A binder that lies against β-strands has a mixed chemical problem to solve. It must cover nonpolar side chains, accommodate the charged ones among them, and avoid burying backbone polar groups without a partner. The site considered here, formed mostly by strands and loops of UPF0235 protein CMJ48_09135 from a Planctomycetaceae bacterium, makes all three demands. Every structure and outcome below is computed, so statements about binding are predictions and not measurements.

The target sequence is: MLNLEATQAGAVLPVRAQPKARKNGVTGTHDGRLRVAVTQAPEKGKANAAIVKLLAKQLKLKASQVSLVAGETSPRKKFLIEGVSLEAVRKRVEELLS

The starting design, a 75-residue minibinder, is: GLYAIMYYDFQEANGRDNPPKTPEEMEFVRQFFQRFMRQARRQGLNRQQIQQAMRRDARRLAREFRRFQRRQRRQ

Here is the predicted structure of the unmutated complex.
Amino acid sequence: MLNLEATQAGAVLPVRAQPKARKNGVTGTHDGRLRVAVTQAPEKGKANAAIVKLLAKQLKLKASQVSLVAGETSPRKKFLIEGVSLEAVRKRVEELLS
Amino acid sequence: GLYAIMYYDFQEANGRDNPPKTPEEMEFVRQFFQRFMRQARRQGLNRQQIQQAMRRDARRLAREFRRFQRRQRRQ
């Protein structure tokens, strides 16, 4: 379902972003991507920064552990997660969505 | 951090099936990132500018890394 990817730099979390949403939240999975809604507009990296903060909070990580690595101007984004294993990321996402 | 993002960009450009394996290969990549960061600081680049510049430089690093690998194997 969620297409997490292990790399030597960390675990890569694919996201489908929904900016300008009514509420912040992790809302499910779609096409192997985690659906993430934030209230911020997409311009000037505002939505991207908000997604980093939301993912860090929801996955119990420091913000410094979460970095955007692809899809800066696309709803299809990839975030690099450092300091935890792919399996730890998968477990935490599953707990969020349960 | 910035180094993990830069390594990710290098990994994508170089191919995930060819990571640095020997201490010499790891040091080659590390020294490239150190020189890149010194130049970025000298130019006063912000974080976004550093990420953009590294995406452009990752292909060059990958080419130089593969050339370095070939030199090591021929000796």
């Amino acid at each position: 379902m969620l297409n997490l990817e292990a790399t030597q730099a960390g675990a890569v979390l694919p996201v489908r972003a929904q900016p300008k949403a009514r509420k912040n939240g992790v809302t499910g999975t779609h096409d192997g991507r985690l659906r993430v809604a934030v209230t911020q507009a997409p311009e000037k990296g505002k939505a991207n920064a908000a997604i980093v903060k939301l993912l860090a909070k929801q996955l119990k990580l420091k913000a410094s552990q979460v970095s955007l690595v692809a899809g800066e101007t696309s709803p299809r984004k990839k975030f690099l997660i450092e300091g935890v294993s792919l399996e730890a990321v998968r477990k935490r996402v599953e707990e969020l969505l349960s | 951090g910035l180094y993990a993002i830069m390594y990710y960009d290098f990994q994508e450009a170089n191919g995930r099936d060819n990571p640095p394996k020997t201490p010499e290969e790891m040091e080659f990549v590390r020294q490239f990132f150190q020189r890149f960061m010194r130049q970025a600081r000298r130019q006063g680049l912000n974080r976004q500018q550093i990420q953009q510049a590294m995406r452009r430089d990752a292909r060059r690093l990958a080419r130089e890394f593969r050339r370095f690998q070939r030199r090591q194997r021929r000796q």

Its first helix runs from the target's Glu82 past Ser67 and Val69 to Thr7 and Gln8. The loop that follows reaches the target's Glu5 and Gln8, and the third helix forms a salt bridge with its Glu72. Each mutant is made from the best design so far and compared with it.

The first mutant has valine in place of Ala4, in the binder's first helix, and its predicted grip on the target loosens. Alanine rests against the target's Glu82, whereas the mutant cannot be placed with confidence. A β-branched side chain may crowd this spot or suit the helix less well. Alanine stays.

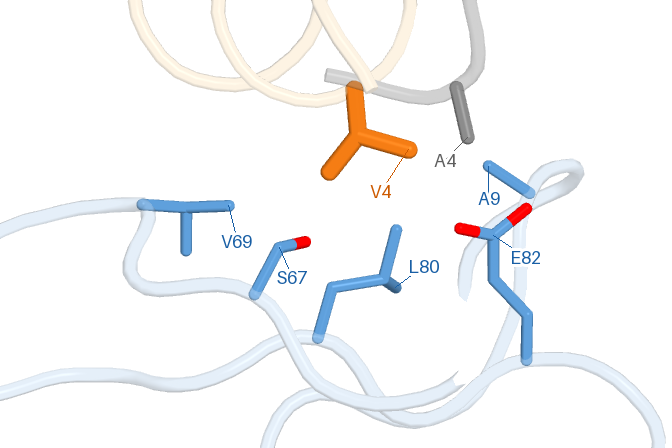
Valine in place of Ala4 near the target's Leu80 and Glu82, with the old side chain gray, the new one orange and target residues blue. Only one of the repeated predictions is pictured each time, with dashes for its possible hydrogen bonds; the discussion ignores those that don't recur across predictions.

With glutamine in place of Ile5, the binder is predicted to underperform the starting design. Isoleucine lies against the target's Ser67, and the mutant has no reliable bound arrangement. A polar amide is probably a poor substitute for a compact hydrocarbon here, even beside a serine.

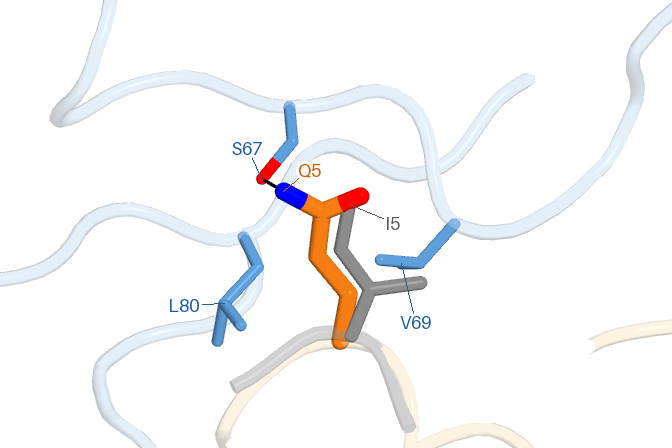
Glutamine in place of Ile5, with the target's Ser67, Val69 and Leu80.

For glutamine in place of Arg16, the computed change in binding is a decrease. This loop arginine forms a salt bridge with the target's Glu5. Glutamine can donate hydrogen bonds but has no charge to offer a carboxylate, which may be the reason, although the mutant's position on the target is uncertain.

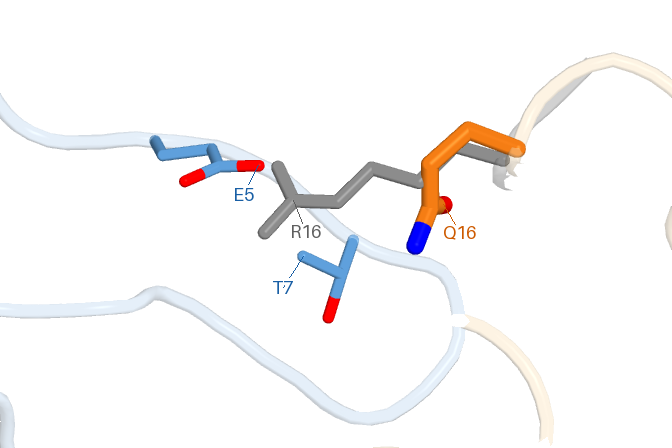
Glutamine in place of Arg16, with the target's Glu5 and Thr7.

Methionine in place of Tyr8 loosens the modelled grip. The tyrosine, in the first helix, covers the target's Val69, and no dependable complex emerges without it. Methionine is hydrophobic, but its flexible chain may not reproduce the broad, rigid face of a ring.

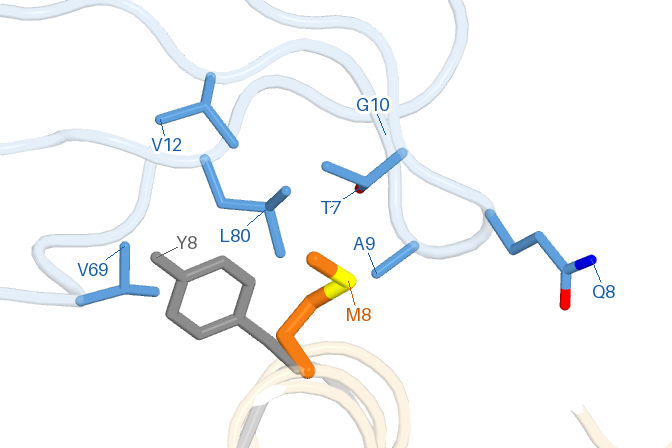
Methionine in place of Tyr8, laid onto the earlier design's pose, with the target's Val12, Val69 and Leu80.

The mutant with phenylalanine in place of Gln11 falls short of the starting design in the prediction. The binder's glutamine packs against the target's Thr7 and hydrogen-bonds to the backbone of its Gln8. Phenylalanine cannot make that bond and may be too bulky for the space, though the new complex is too uncertain to show this.

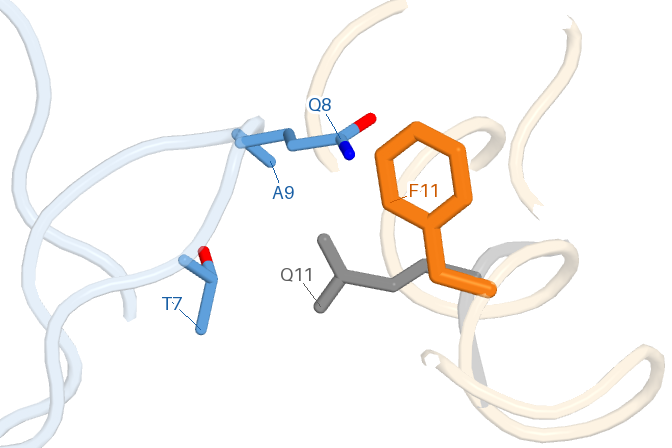
Phenylalanine in place of Gln11, with the target's Thr7, Gln8 and Ala9.

Arginine in place of Tyr8 brings a decrease in predicted binding. The ring that covers the target's Val69 is gone, and the binder finds no convincing placement. Since both a neutral chain and a charged one do worse, the ring's shape seems to matter. The starting design remains the reference.

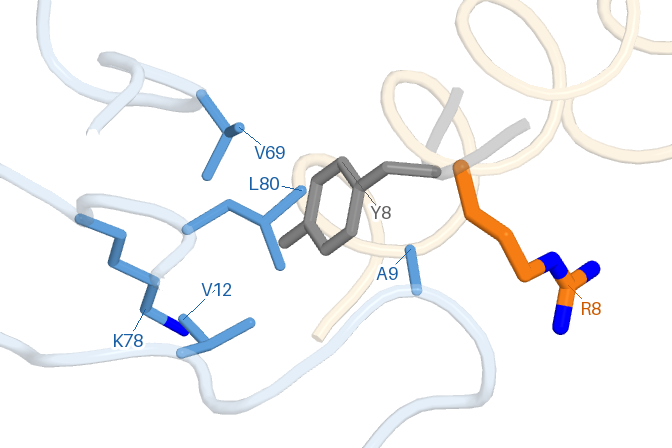
Arginine in place of Tyr8, with the target's Val69, Lys78 and Leu80.

With leucine in place of Tyr7, the predicted grip tightens. Tyrosine, in the first helix, packs against the target's Gln8 and hydrogen-bonds to it, while leucine only grazes the target's Ala9. The binder's Glu12 also comes close to the like-charged Glu5 of the target. These contacts do not explain the gain, though a side chain without a hydroxyl may be easier to seat against this loop. Leu7 is carried forward.

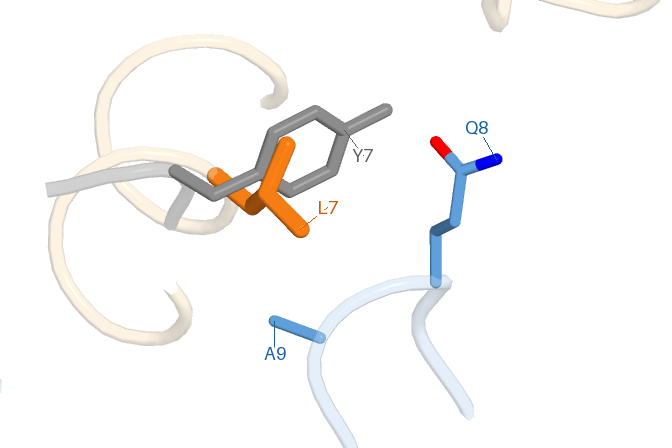
Leucine in place of Tyr7, with the target's Gln8 and Ala9.

A double mutant with lysine in place of Gln11 and serine in place of Arg47 is predicted to underperform the best design so far by a wide margin. Beforehand, Gln11 lies against the target's Thr7, and Arg47, in the third helix, brushes its Ser67. Afterward there is no trustworthy complex to inspect. Charge next to the threonine could be costly, but the loss cannot be assigned to either mutation alone.

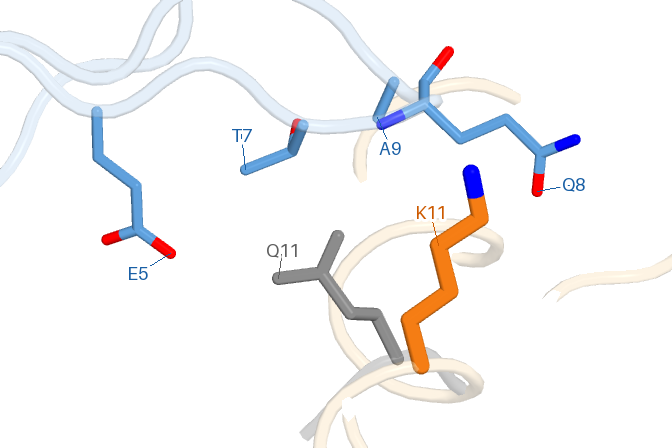
Lysine in place of Gln11, laid onto the earlier design's pose, with the target's Glu5, Thr7 and Gln8.

Leucine in place of Arg16 gives a decrease in computed binding. Arginine both packs against the target's Glu5 and pairs with its charge, whereas leucine makes only glancing contact. Together with the glutamine result, this suggests that the position needs the salt bridge. Arginine is retained.

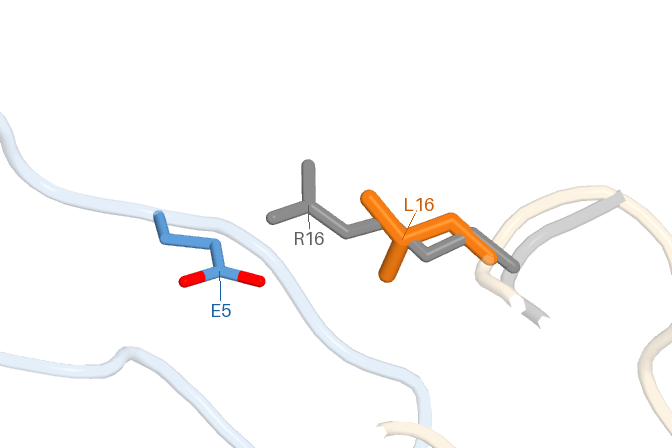
Leucine in place of Arg16, with the target's Glu5.

With leucine in place of Asp9, the modelled grip neither tightens nor loosens appreciably. Aspartate, in the first helix, has no persistent partner on the target. Leucine just reaches the target's Val69, while the binder's Gln11 loses its packing against the target's Thr7. The small gain and loss may cancel, and the mutation is not kept.

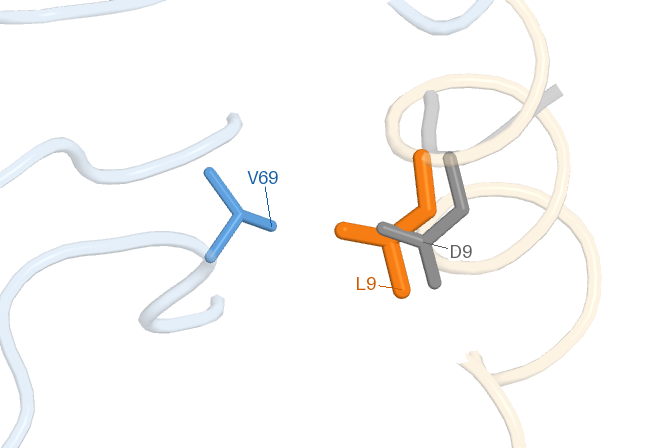
Leucine in place of Asp9, with the target's Val69.

Tyrosine in place of Pro20 is predicted to do worse than the best design so far. This loop proline makes a backbone hydrogen bond to the target's Gln8, and tyrosine exchanges that bond for packing against the same residue. Proline restricts the backbone, so it may hold the loop in the shape that the bond requires.

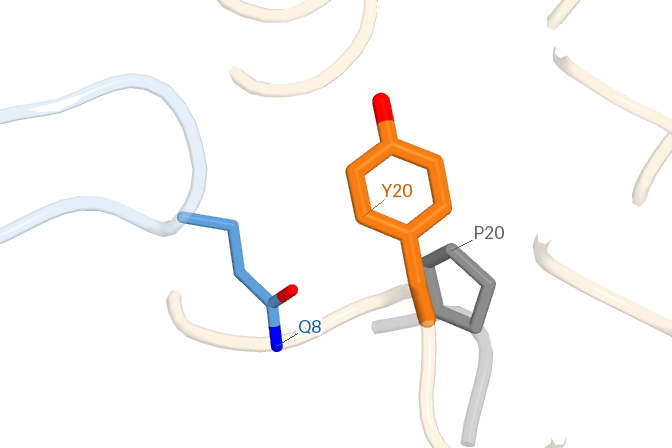
Tyrosine in place of Pro20, with the target's Gln8.

For tyrosine in place of Asp9 together with leucine in place of Gln11, the predicted change in binding is a large increase. Where aspartate made no lasting contact, Tyr9 packs on the target's Val69 and hydrogen-bonds to its backbone. Position 11 shifts its packing from the target's Thr7 to its Gln8. Elsewhere, the binder's Leu7 gains contact with that same glutamine, its Tyr8 reaches the target's Leu80, and its Glu12 no longer sits near the target's Glu5.

Tyrosine plausibly suits a strand because it can cover a side chain and satisfy a backbone group at once. Neither mutation is tested alone, however, so the credit belongs to the pair. Both are carried forward.

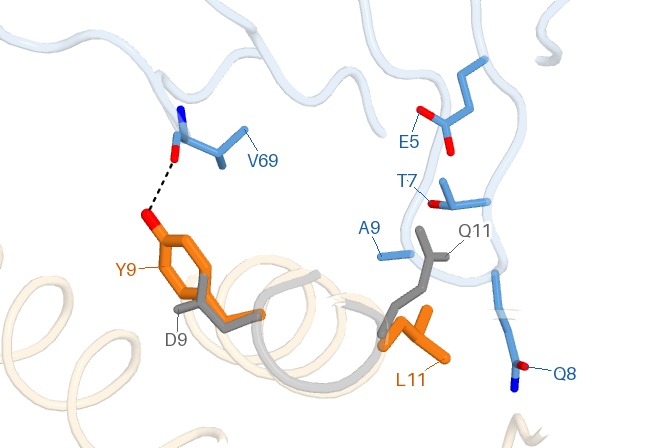
Leucine in place of Gln11 and tyrosine in place of Asp9, with the target's Thr7, Gln8 and Val69.

Asparagine in place of Pro19 tightens the computed grip. Old and new residues alike only skim the target's Gln8, so the contacts offer no explanation. The binder's loop may settle more easily without this proline. Asn19 joins the best design so far.

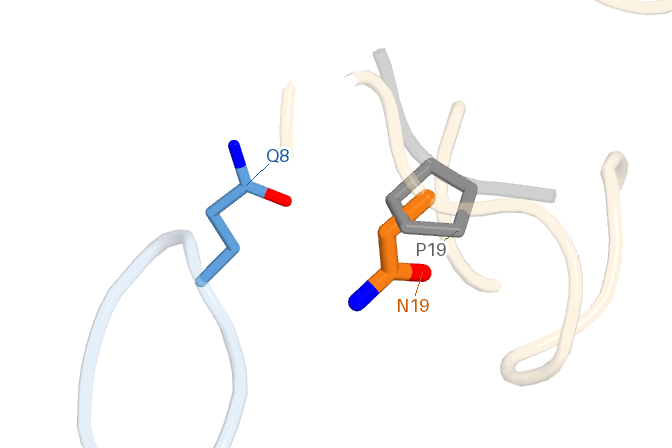
Asparagine in place of Pro19, with the target's Gln8.

With threonine in place of Pro20, the binder underperforms that design in the prediction. The backbone hydrogen bond to the target's Gln8 disappears, threonine finds no steady partner, and the binder's Arg16 loses its salt bridge with the target's Glu5. As with tyrosine here, the result suggests that Pro20 organizes the loop, and it stays.

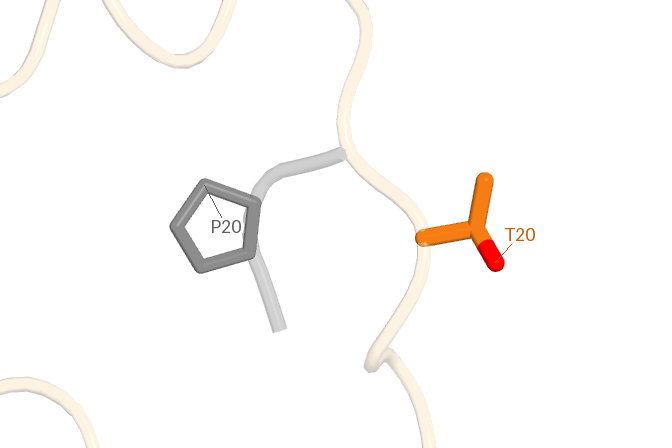
Threonine in place of Pro20, with the old binder laid onto the new pose and no target residue close enough to be drawn.

Glutamine in place of Leu7 produces a large decrease in predicted binding. In the best design so far, leucine packs against the target's Ala9, which glutamine scarcely reaches. Alanine's methyl group offers an amide no hydrogen bond, so a nonpolar side chain is probably the better neighbor.

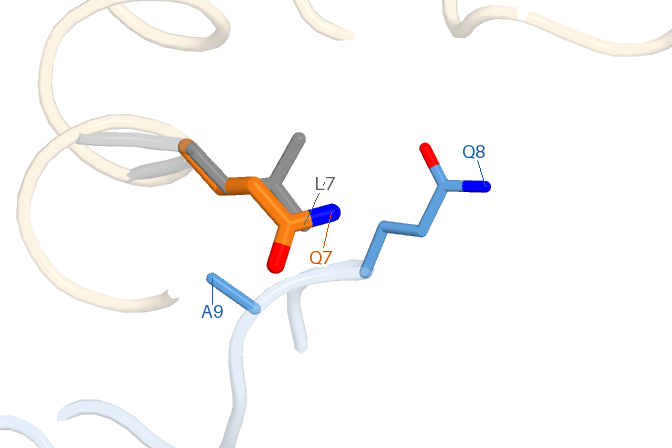
Glutamine in place of Leu7, with the target's Gln8 and Ala9.

With phenylalanine in place of Tyr9 and isoleucine in place of Arg16, the modelled grip loosens sharply. Lacking the hydroxyl, phenylalanine loses the hydrogen bond to the backbone of the target's Val69 and keeps only marginal contact with that residue. Isoleucine gives up the salt bridge with the target's Glu5. The binder's Arg55 gains a hydrogen bond to the Val69 backbone, evidently without making up the difference. Replacing Arg16 is unfavorable in the single mutants too, so the hydroxyl's own worth remains unknown.

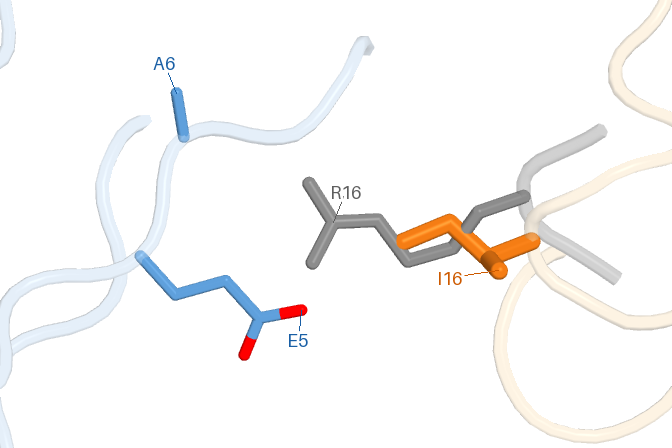
Isoleucine in place of Arg16, with the target's Glu5 and Ala6.

The mutant with phenylalanine in place of Leu7 and aspartate in place of Asn19 roughly matches the best design so far in predicted binding. Phenylalanine keeps leucine's contact with the target's Ala9 and adds its Gln8, and aspartate packs against that glutamine where asparagine only skimmed it. The extra contact brings no clear benefit, although opposing effects could be hidden within the pair. Neither mutation is adopted.

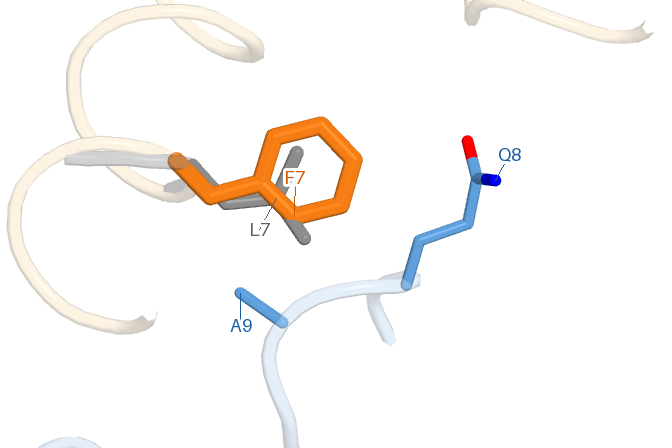
Phenylalanine in place of Leu7, with the target's Gln8 and Ala9.

The best design overall carries Leu7, Tyr9, Leu11 and Asn19. It is predicted to bind far better than the starting design, and its interface is modelled with confidence.

Its sequence is: GLYAIMLYYFLEANGRDNNPKTPEEMEFVRQFFQRFMRQARRQGLNRQQIQQAMRRDARRLAREFRRFQRRQRRQ

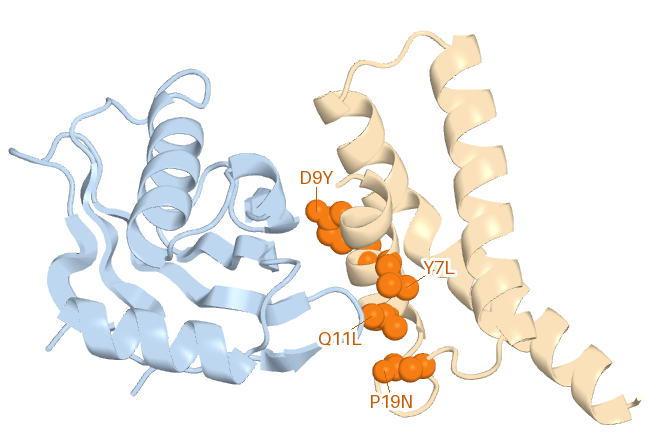
The final complex, with the target pale blue, the binder pale orange and the side chains that differ from the start as orange spheres.

The predictions favor a binder whose first helix presents a mostly nonpolar face to this target. They favor a small alanine at position 4 against the target's Glu82, isoleucine at 5 over its Ser67 and Val69, and tyrosine at 8 across its Val12, Val69 and Leu80. Position 7 does best with a nonpolar side chain such as leucine beside the target's Ala9. Tyr9 and Leu11 are favored as a pair, the first covering and hydrogen-bonding to the target's Val69 and the second resting on its Gln8.

Polar contacts surround this face. In the binder's loop, the predictions favor arginine at 16 for the target's Glu5, proline at 20 for the backbone bond to its Gln8, and asparagine over proline at 19. The binder's Gly1, Gln51 and Arg55 meet the target's Glu82, Leu68 backbone and Glu72 respectively, though no mutant tests them. The changes to avoid, on these predictions, are branching at position 4, a polar amide at 5 or 7, a flexible chain at 8, phenylalanine at 11, loss of the charge at 16 and loss of the proline at 20.